Side-chain swaps in a minibinder against a Sel1 repeat protein

The target is a Sel1 repeat family protein from Pseudomonadota, possibly a single domain of it: MVDQLNEKKAFLTWEKSVVSLKTDARQGSARAQRLLAMRYLRGRGVPKDETIAFYWMQLAAQQNFALAHRSLGELYENGSGIALDMTLAGHWYRLAAEQGDPIAKKHLQRLAQPNT

The starting design is a 69-residue minibinder: MRRLSRRILRIAIRILKDNGKLPESVEVDEDGRAQVRRILESDPEMQPLYDLVEFLQALEAAAGISPDD

Computed backbone of the complex, before any changes:
């Protein structure tokens, strides 16, 4: 009973914040575009849809936003919303790492390691 | 642009609603399909969605998926 009520309350909170994210995202905010994409990846305040998530993430990444570069690389690596492509994943991780993203650097190191 | 499958139409409708280009009342039906096609072929702001739709259609064609699926 309490667990179901908390889940409904959390969903309604995320739904309200998604409306604000959509407004900011369509006005060109790269941060909002990435956050909206993350909502679609997880189904938080919107039904889960990885293809819609890819649409918004690509727009954010085109604005030279390192977090979006890394996140887009993760979509290509996992084949989430777009066909899996390890070469493009590495490309986007490299762009994020060049902007100082330490997680993207770790991803590049992992992808370059031989299977030992 | 080729005839949109039901799957691609649903995705495009959601994205157009998110962008404020379609009323929330638009449904996944033939009227919705006509409205989506008109916007994608005429609104340059939606070029990224047009490109995504063409990519998805190419994937469906390569996989042998009918637009009516």
């Amino acid at each position: 009973m309490v667990d179901q009520l908390n889940e409904k309350k959390a969903f309604l909170t995320w739904e309200k914040s998604v409306v604000s994210l959509k407004t900011d995202a369509r006005q060109g905010s790269a941060r909002a575009q990435r956050l909206l994409a993350m909502r679609y990846l997880r189904g938080r305040g919107v039904p889960k849809d990885e293809t819609i998530a890819f649409y918004w993430m690509q727009l954010a990444a085109q604005q030279n936003f390192a977090l979006a570069h890394r996140s887009l690389g993760e979509l290509y690596e996992n084949g989430s919303g777009i066909a899996l492509d390890m070469t493009l994943a590495g490309h986007w991780y490299r762009l994020a790492a060049e902007q100082g993203d330490p997680i993207a650097k770790k991803h590049l190191q992992r992808l370059a390691q031989p299977n030992t | 642009m080729r005839r949109l499958s039901r799957r691609i139409l649903r995705i495009a409708i959601r994205i157009l609603k998110d962008n404020g280009k379609l009323p929330e009342s638009v449904e996944v039906d033939e009227d919705g399909r006509a409205q989506v096609r008109r916007i994608l072929e005429s609104d340059p702001e939606m070029q990224p969605l047009y490109d995504l739709v063409e990519f998805l259609q190419a994937l469906e064609a390569a996989a042998g998926i009918s637009p009516d699926d």

The site is mostly helical. Binder helix 1 lies against target K22, Y40, T51, I52, Y55 and W56, while helix 3 covers target T51, F54, Y55, L59 and the loop residue I82. The structures and the changes in binding are all computed, not measured.

The first candidate is N19A, in helix 1, where the asparagine hydrogen-bonds to target Y55 and rests against W56. The swap seems to enhance predicted affinity and is carried forward. Alanine only grazes target R26 and W56, so the hydrogen bond was probably worth less than the cost of fitting a polar amide beside these rings.

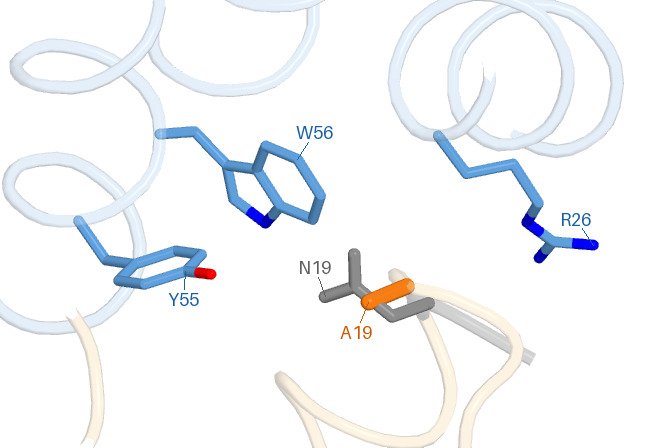
N19A with target R26, Y55 and W56, showing the old side chain in gray, the new one in orange and target residues in blue. Only one of the repeated predictions is pictured each time, with dashes for its possible hydrogen bonds; some don't hold up in repeat predictions, and the text doesn't count them.

M46S changes a binder loop methionine that just brushes target Y55. The model classes it as strongly affinity-reducing, and methionine stays. The candidate has no reliable docked position. So slight a contact hardly explains that, but the hydrophobic side chain may support the binder's own fold.

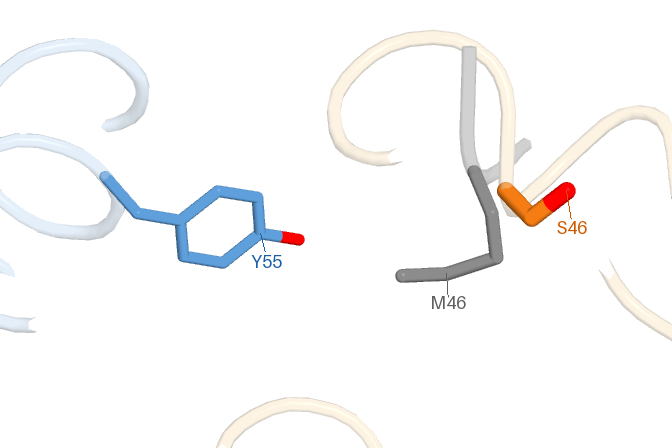
M46S beside target Y55.

L52R replaces a helix 3 leucine lying against target F54 and Y55. With it, the modelled association deteriorates sharply, and the swap is dropped. No trustworthy complex emerges, plausibly because burying a charge on this aromatic patch is too costly.

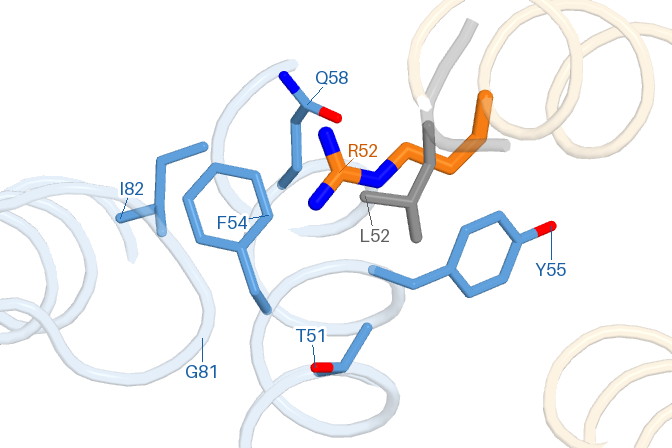
L52R among target T51, F54, Y55, Q58, G81 and I82.

R14D reverses the charge of a helix 1 arginine that leans on target Y40 and I52, close to the similarly positive K22. The computed verdict is strongly destabilizing for binding, so arginine remains. The binder can no longer be placed with confidence. An acid might seem a natural partner for K22, but aspartate is probably too short and too charged to replace the packing.

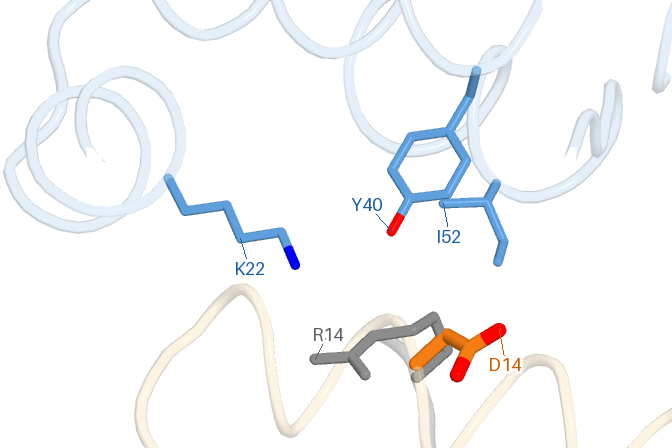
R14D with target K22, Y40 and I52.

K17E reverses another helix 1 charge, at a lysine that only skims target R26. Predicted binding shows a loss relative to the running best, which stands. Glutamate also skims R26, but elsewhere binder R10 loses a salt bridge to target D49. The cost may therefore be indirect, through a small shift in how the helix sits.

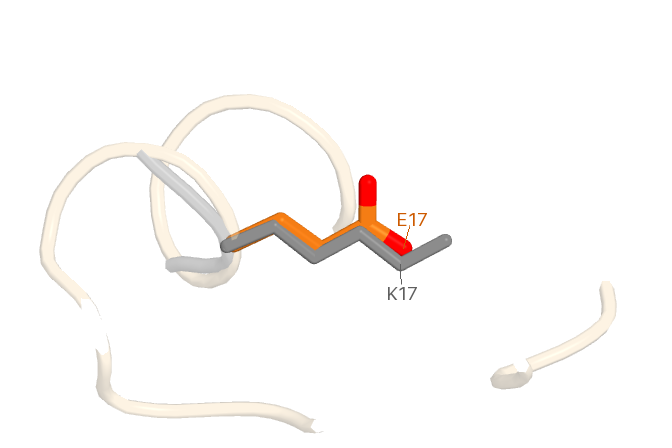
K17E, with no target residue near enough to draw.

L52F puts a ring in place of the leucine on target F54 and Y55. With phenylalanine present, the binder's hold is expected to tighten greatly, and the running best becomes N19A+L52F. The ring keeps both aromatic neighbours and also reaches target T51. A broader, flatter hydrophobe likely fills this patch more completely.

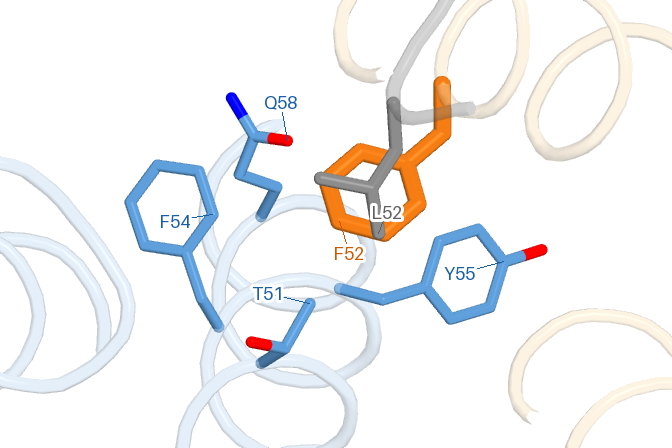
L52F with target T51, F54, Y55 and Q58.

R10V removes the helix 1 arginine that forms the salt bridge with target D49. It seems to diminish predicted affinity and is not kept. Valine makes no lasting contact with the target, which suggests that the long reach and positive charge are useful here.

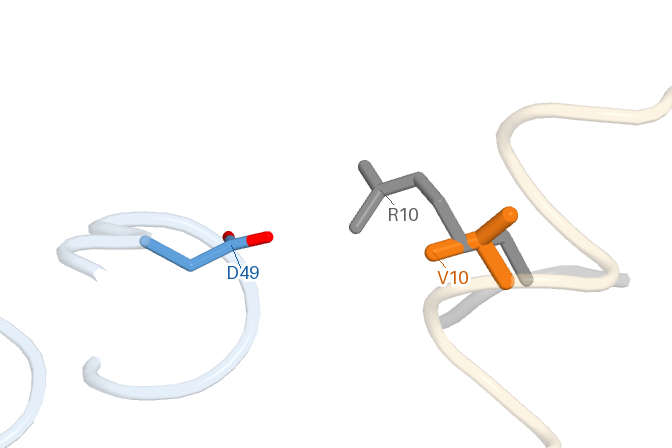
R10V beside target D49.

R7W, a turn earlier in that helix, replaces an arginine hydrogen-bonded to target T51. The prediction classes it as affinity-reducing, and arginine stays. Tryptophan finds no steady partner on the target. The cause could be the missing hydrogen bond or a bulky ring with nowhere to settle.

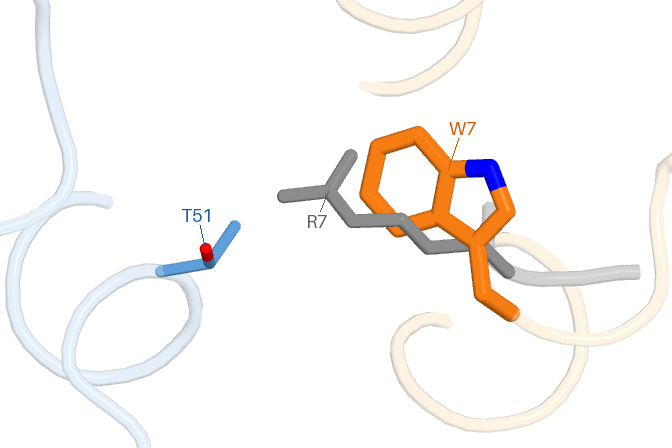
R7W beside target T51.

R14W puts tryptophan where the binder's arginine lies on target Y40 and I52, near K22. The predicted association deteriorates badly, leaving the running best unchanged. The ring keeps Y40 and I52 and adds target P47, so the contacts alone do not explain the loss. Its rigid bulk may keep the neighbouring interface from seating well.

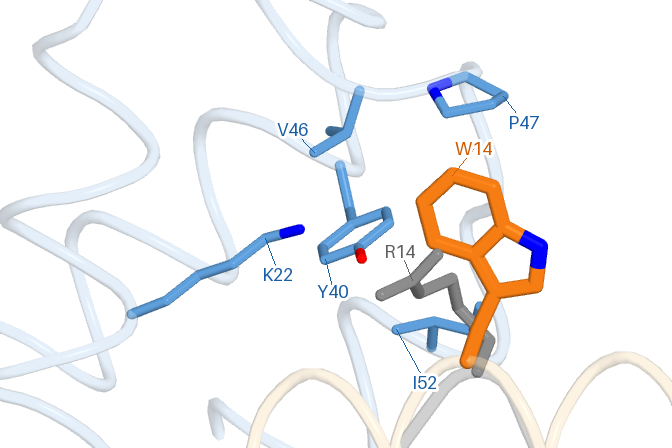
R14W among target K22, Y40, V46, P47 and I52.

R14Q gives the same arginine, on target Y40 and I52, a neutral amide as its replacement. The model judges it stabilizing for binding, and the running best is now N19A+L52F+R14Q. Glutamine preserves the packing without putting a positive charge near target K22. It appears to relieve that repulsion while being longer than aspartate and slimmer than tryptophan.

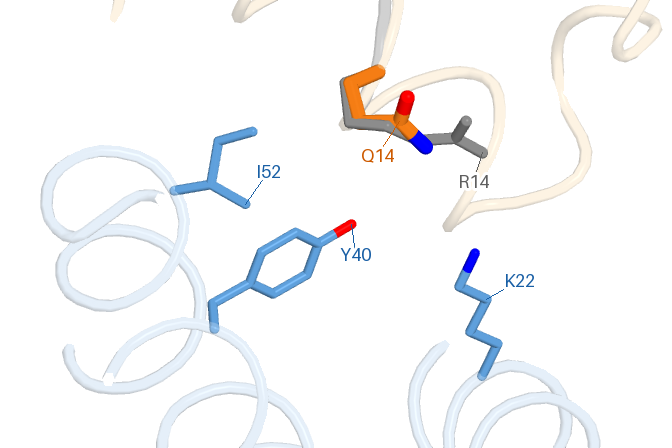
R14Q with target K22, Y40 and I52.

R7Q revisits the binder arginine that hydrogen-bonds to target T51. Computed binding is about level with the running best, and the swap is not adopted. Glutamine has no persistent target contact, so the hydrogen bond looks dispensable. The R7W loss then more likely reflects tryptophan itself.

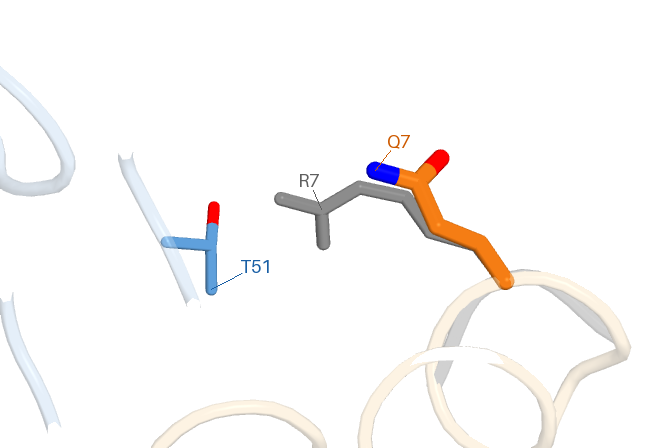
R7Q beside target T51.

D18V alters a well-connected helix 1 residue. The aspartate sits against target K22, Y40 and W56, forms a salt bridge with K22, hydrogen-bonds to Y40 and W56, and has a backbone hydrogen bond with R26. With valine there, the hold is predicted to loosen greatly, so aspartate is retained. Valine still touches K22 and W56 but loses Y40 and all the polar bonds. Those bonds are probably what this spot rewards.

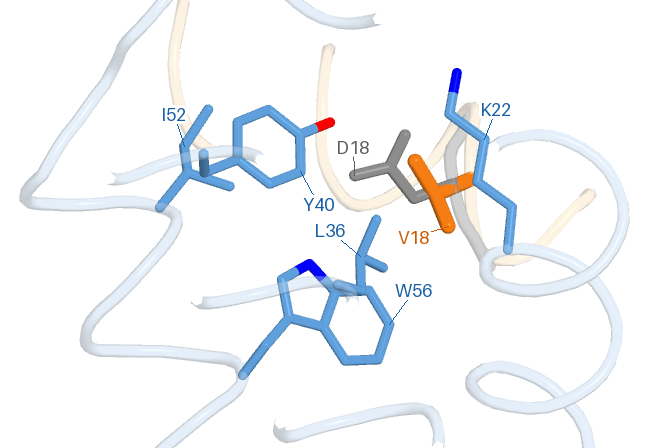
D18V among target K22, L36, Y40, I52 and W56.

P48M replaces a helix 3 proline that rests on target L59. It seems to diminish modelled affinity and is set aside. Methionine keeps L59 and adds target Q62, so lost contact is not the explanation. Proline may help by fixing the backbone in the early part of the helix.

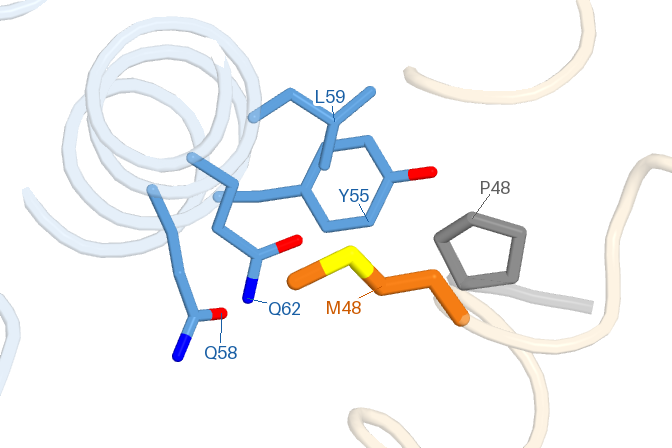
P48M with target Y55, Q58, L59 and Q62.

F52Q exchanges the binder's ring on target T51, F54 and Y55 for an amide. It is predicted to be strongly affinity-reducing, and phenylalanine stays. Glutamine hydrogen-bonds to the T51 backbone and still meets Y55, but it gives up F54, and binder I11 loses its packing against target I52. As with arginine here, a polar group seems a poor substitute for hydrophobic surface.

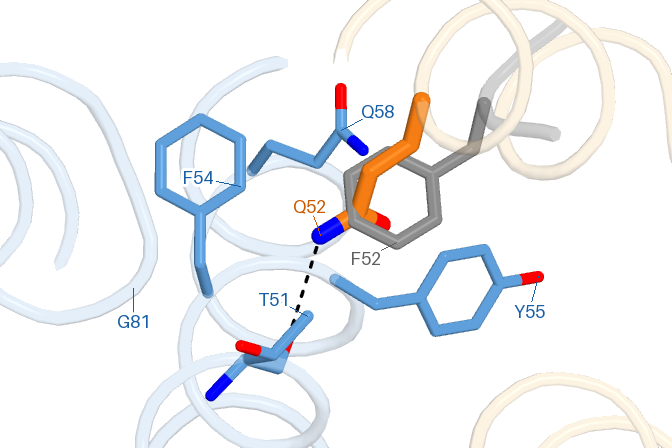
F52Q among target T51, F54, Y55, Q58 and G81.

K17L makes a hydrophobe of the binder lysine that skims target R26. The modelled association seems to hold, and the running best keeps lysine. Leucine makes no steady target contact, while binder Q14 gains a hydrogen bond to target Y40 with no evident net benefit. Positive charge thus looks unnecessary here, and the K17E loss probably came from introducing an acid.

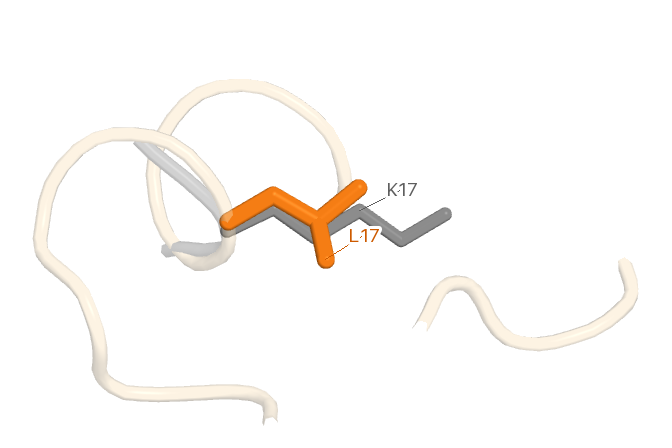
K17L, with no target residue close enough to show.

M46I returns to the binder loop methionine at the edge of target Y55. The computed verdict is neutral for binding, and methionine is kept. Isoleucine makes the same glancing contact. Set beside the serine result, this suggests that the position needs hydrophobic bulk more than a particular shape.

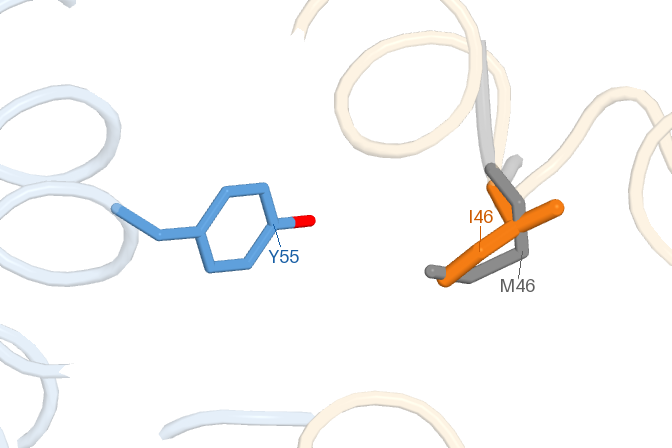
M46I beside target Y55.

A19K lengthens the binder alanine that lightly meets target R26 and W56. The predicted result is a large loss of binding relative to the running best, so alanine remains. The model finds no convincing arrangement for the complex. Lysine may be crowded here and repelled by R26, and a shortage of room would also fit alanine's advantage over asparagine.

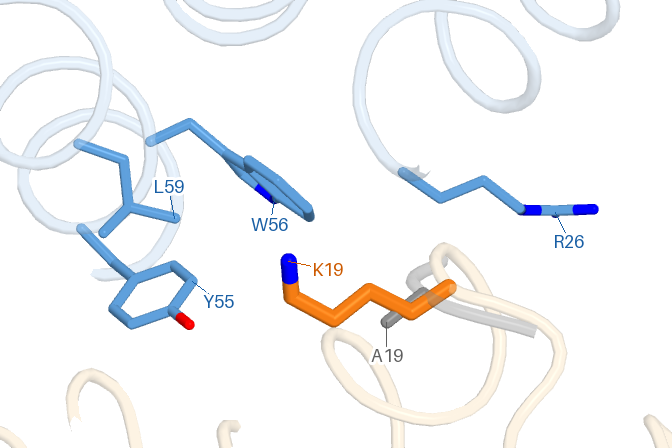
A19K laid onto the earlier design's pose, with target R26, Y55, W56 and L59.

Q14D places an acid where the binder's glutamine rests on target Y40 and I52. With aspartate present, the hold is expected to loosen sharply, and glutamine stays. Aspartate keeps I52 but no longer packs against Y40. Its short reach is a likely cause, perhaps along with repulsion from binder D18 a turn away.

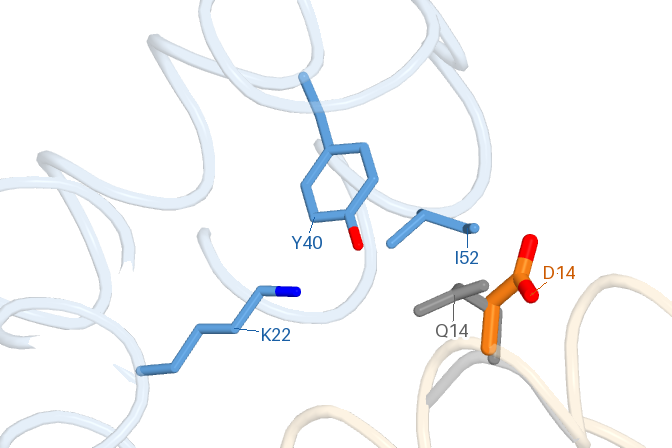
Q14D with target K22, Y40 and I52.

The best design overall is R14Q+A19 on the helix 1 side and F52 on the helix 3 side, that is, R14Q+N19A+L52F relative to the start. It has a confidently modelled interface and is predicted to bind far better than the starting design: MRRLSRRILRIAIQILKDAGKLPESVEVDEDGRAQVRRILESDPEMQPLYDFVEFLQALEAAAGISPDD

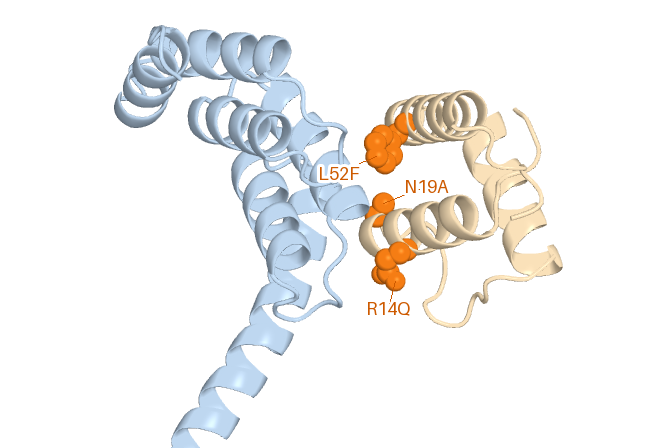
The final complex, with the target in pale blue, the binder in pale orange and the side chains that differ from the start as orange spheres.

The predictions favor a binder that pairs hydrophobic packing with a well-placed acid. Binder position 52 does best with phenylalanine across target T51, F54 and Y55, and position 18 with aspartate engaging target K22, Y40 and W56. Position 14 prefers a slim, neutral side chain long enough to cover target Y40 and I52, and position 19 prefers a small one. Binder I11, I15, L49, F55 and L56 supply the surrounding packing, though no swap tests them.

The models also favor keeping binder R10 opposite target D49, proline at 48 and a sizeable hydrophobe at 46. Binder positions 7 and 17 are more forgiving, accepting glutamine and leucine respectively. The choices they disfavor are arginine or glutamine at 52, valine at 10 or 18, aspartate at 14, glutamate at 17, lysine at 19, serine at 46 and tryptophan at 7. Tryptophan at 14 and methionine at 48 are also best avoided, since each reaches more of the target yet is predicted to bind less well.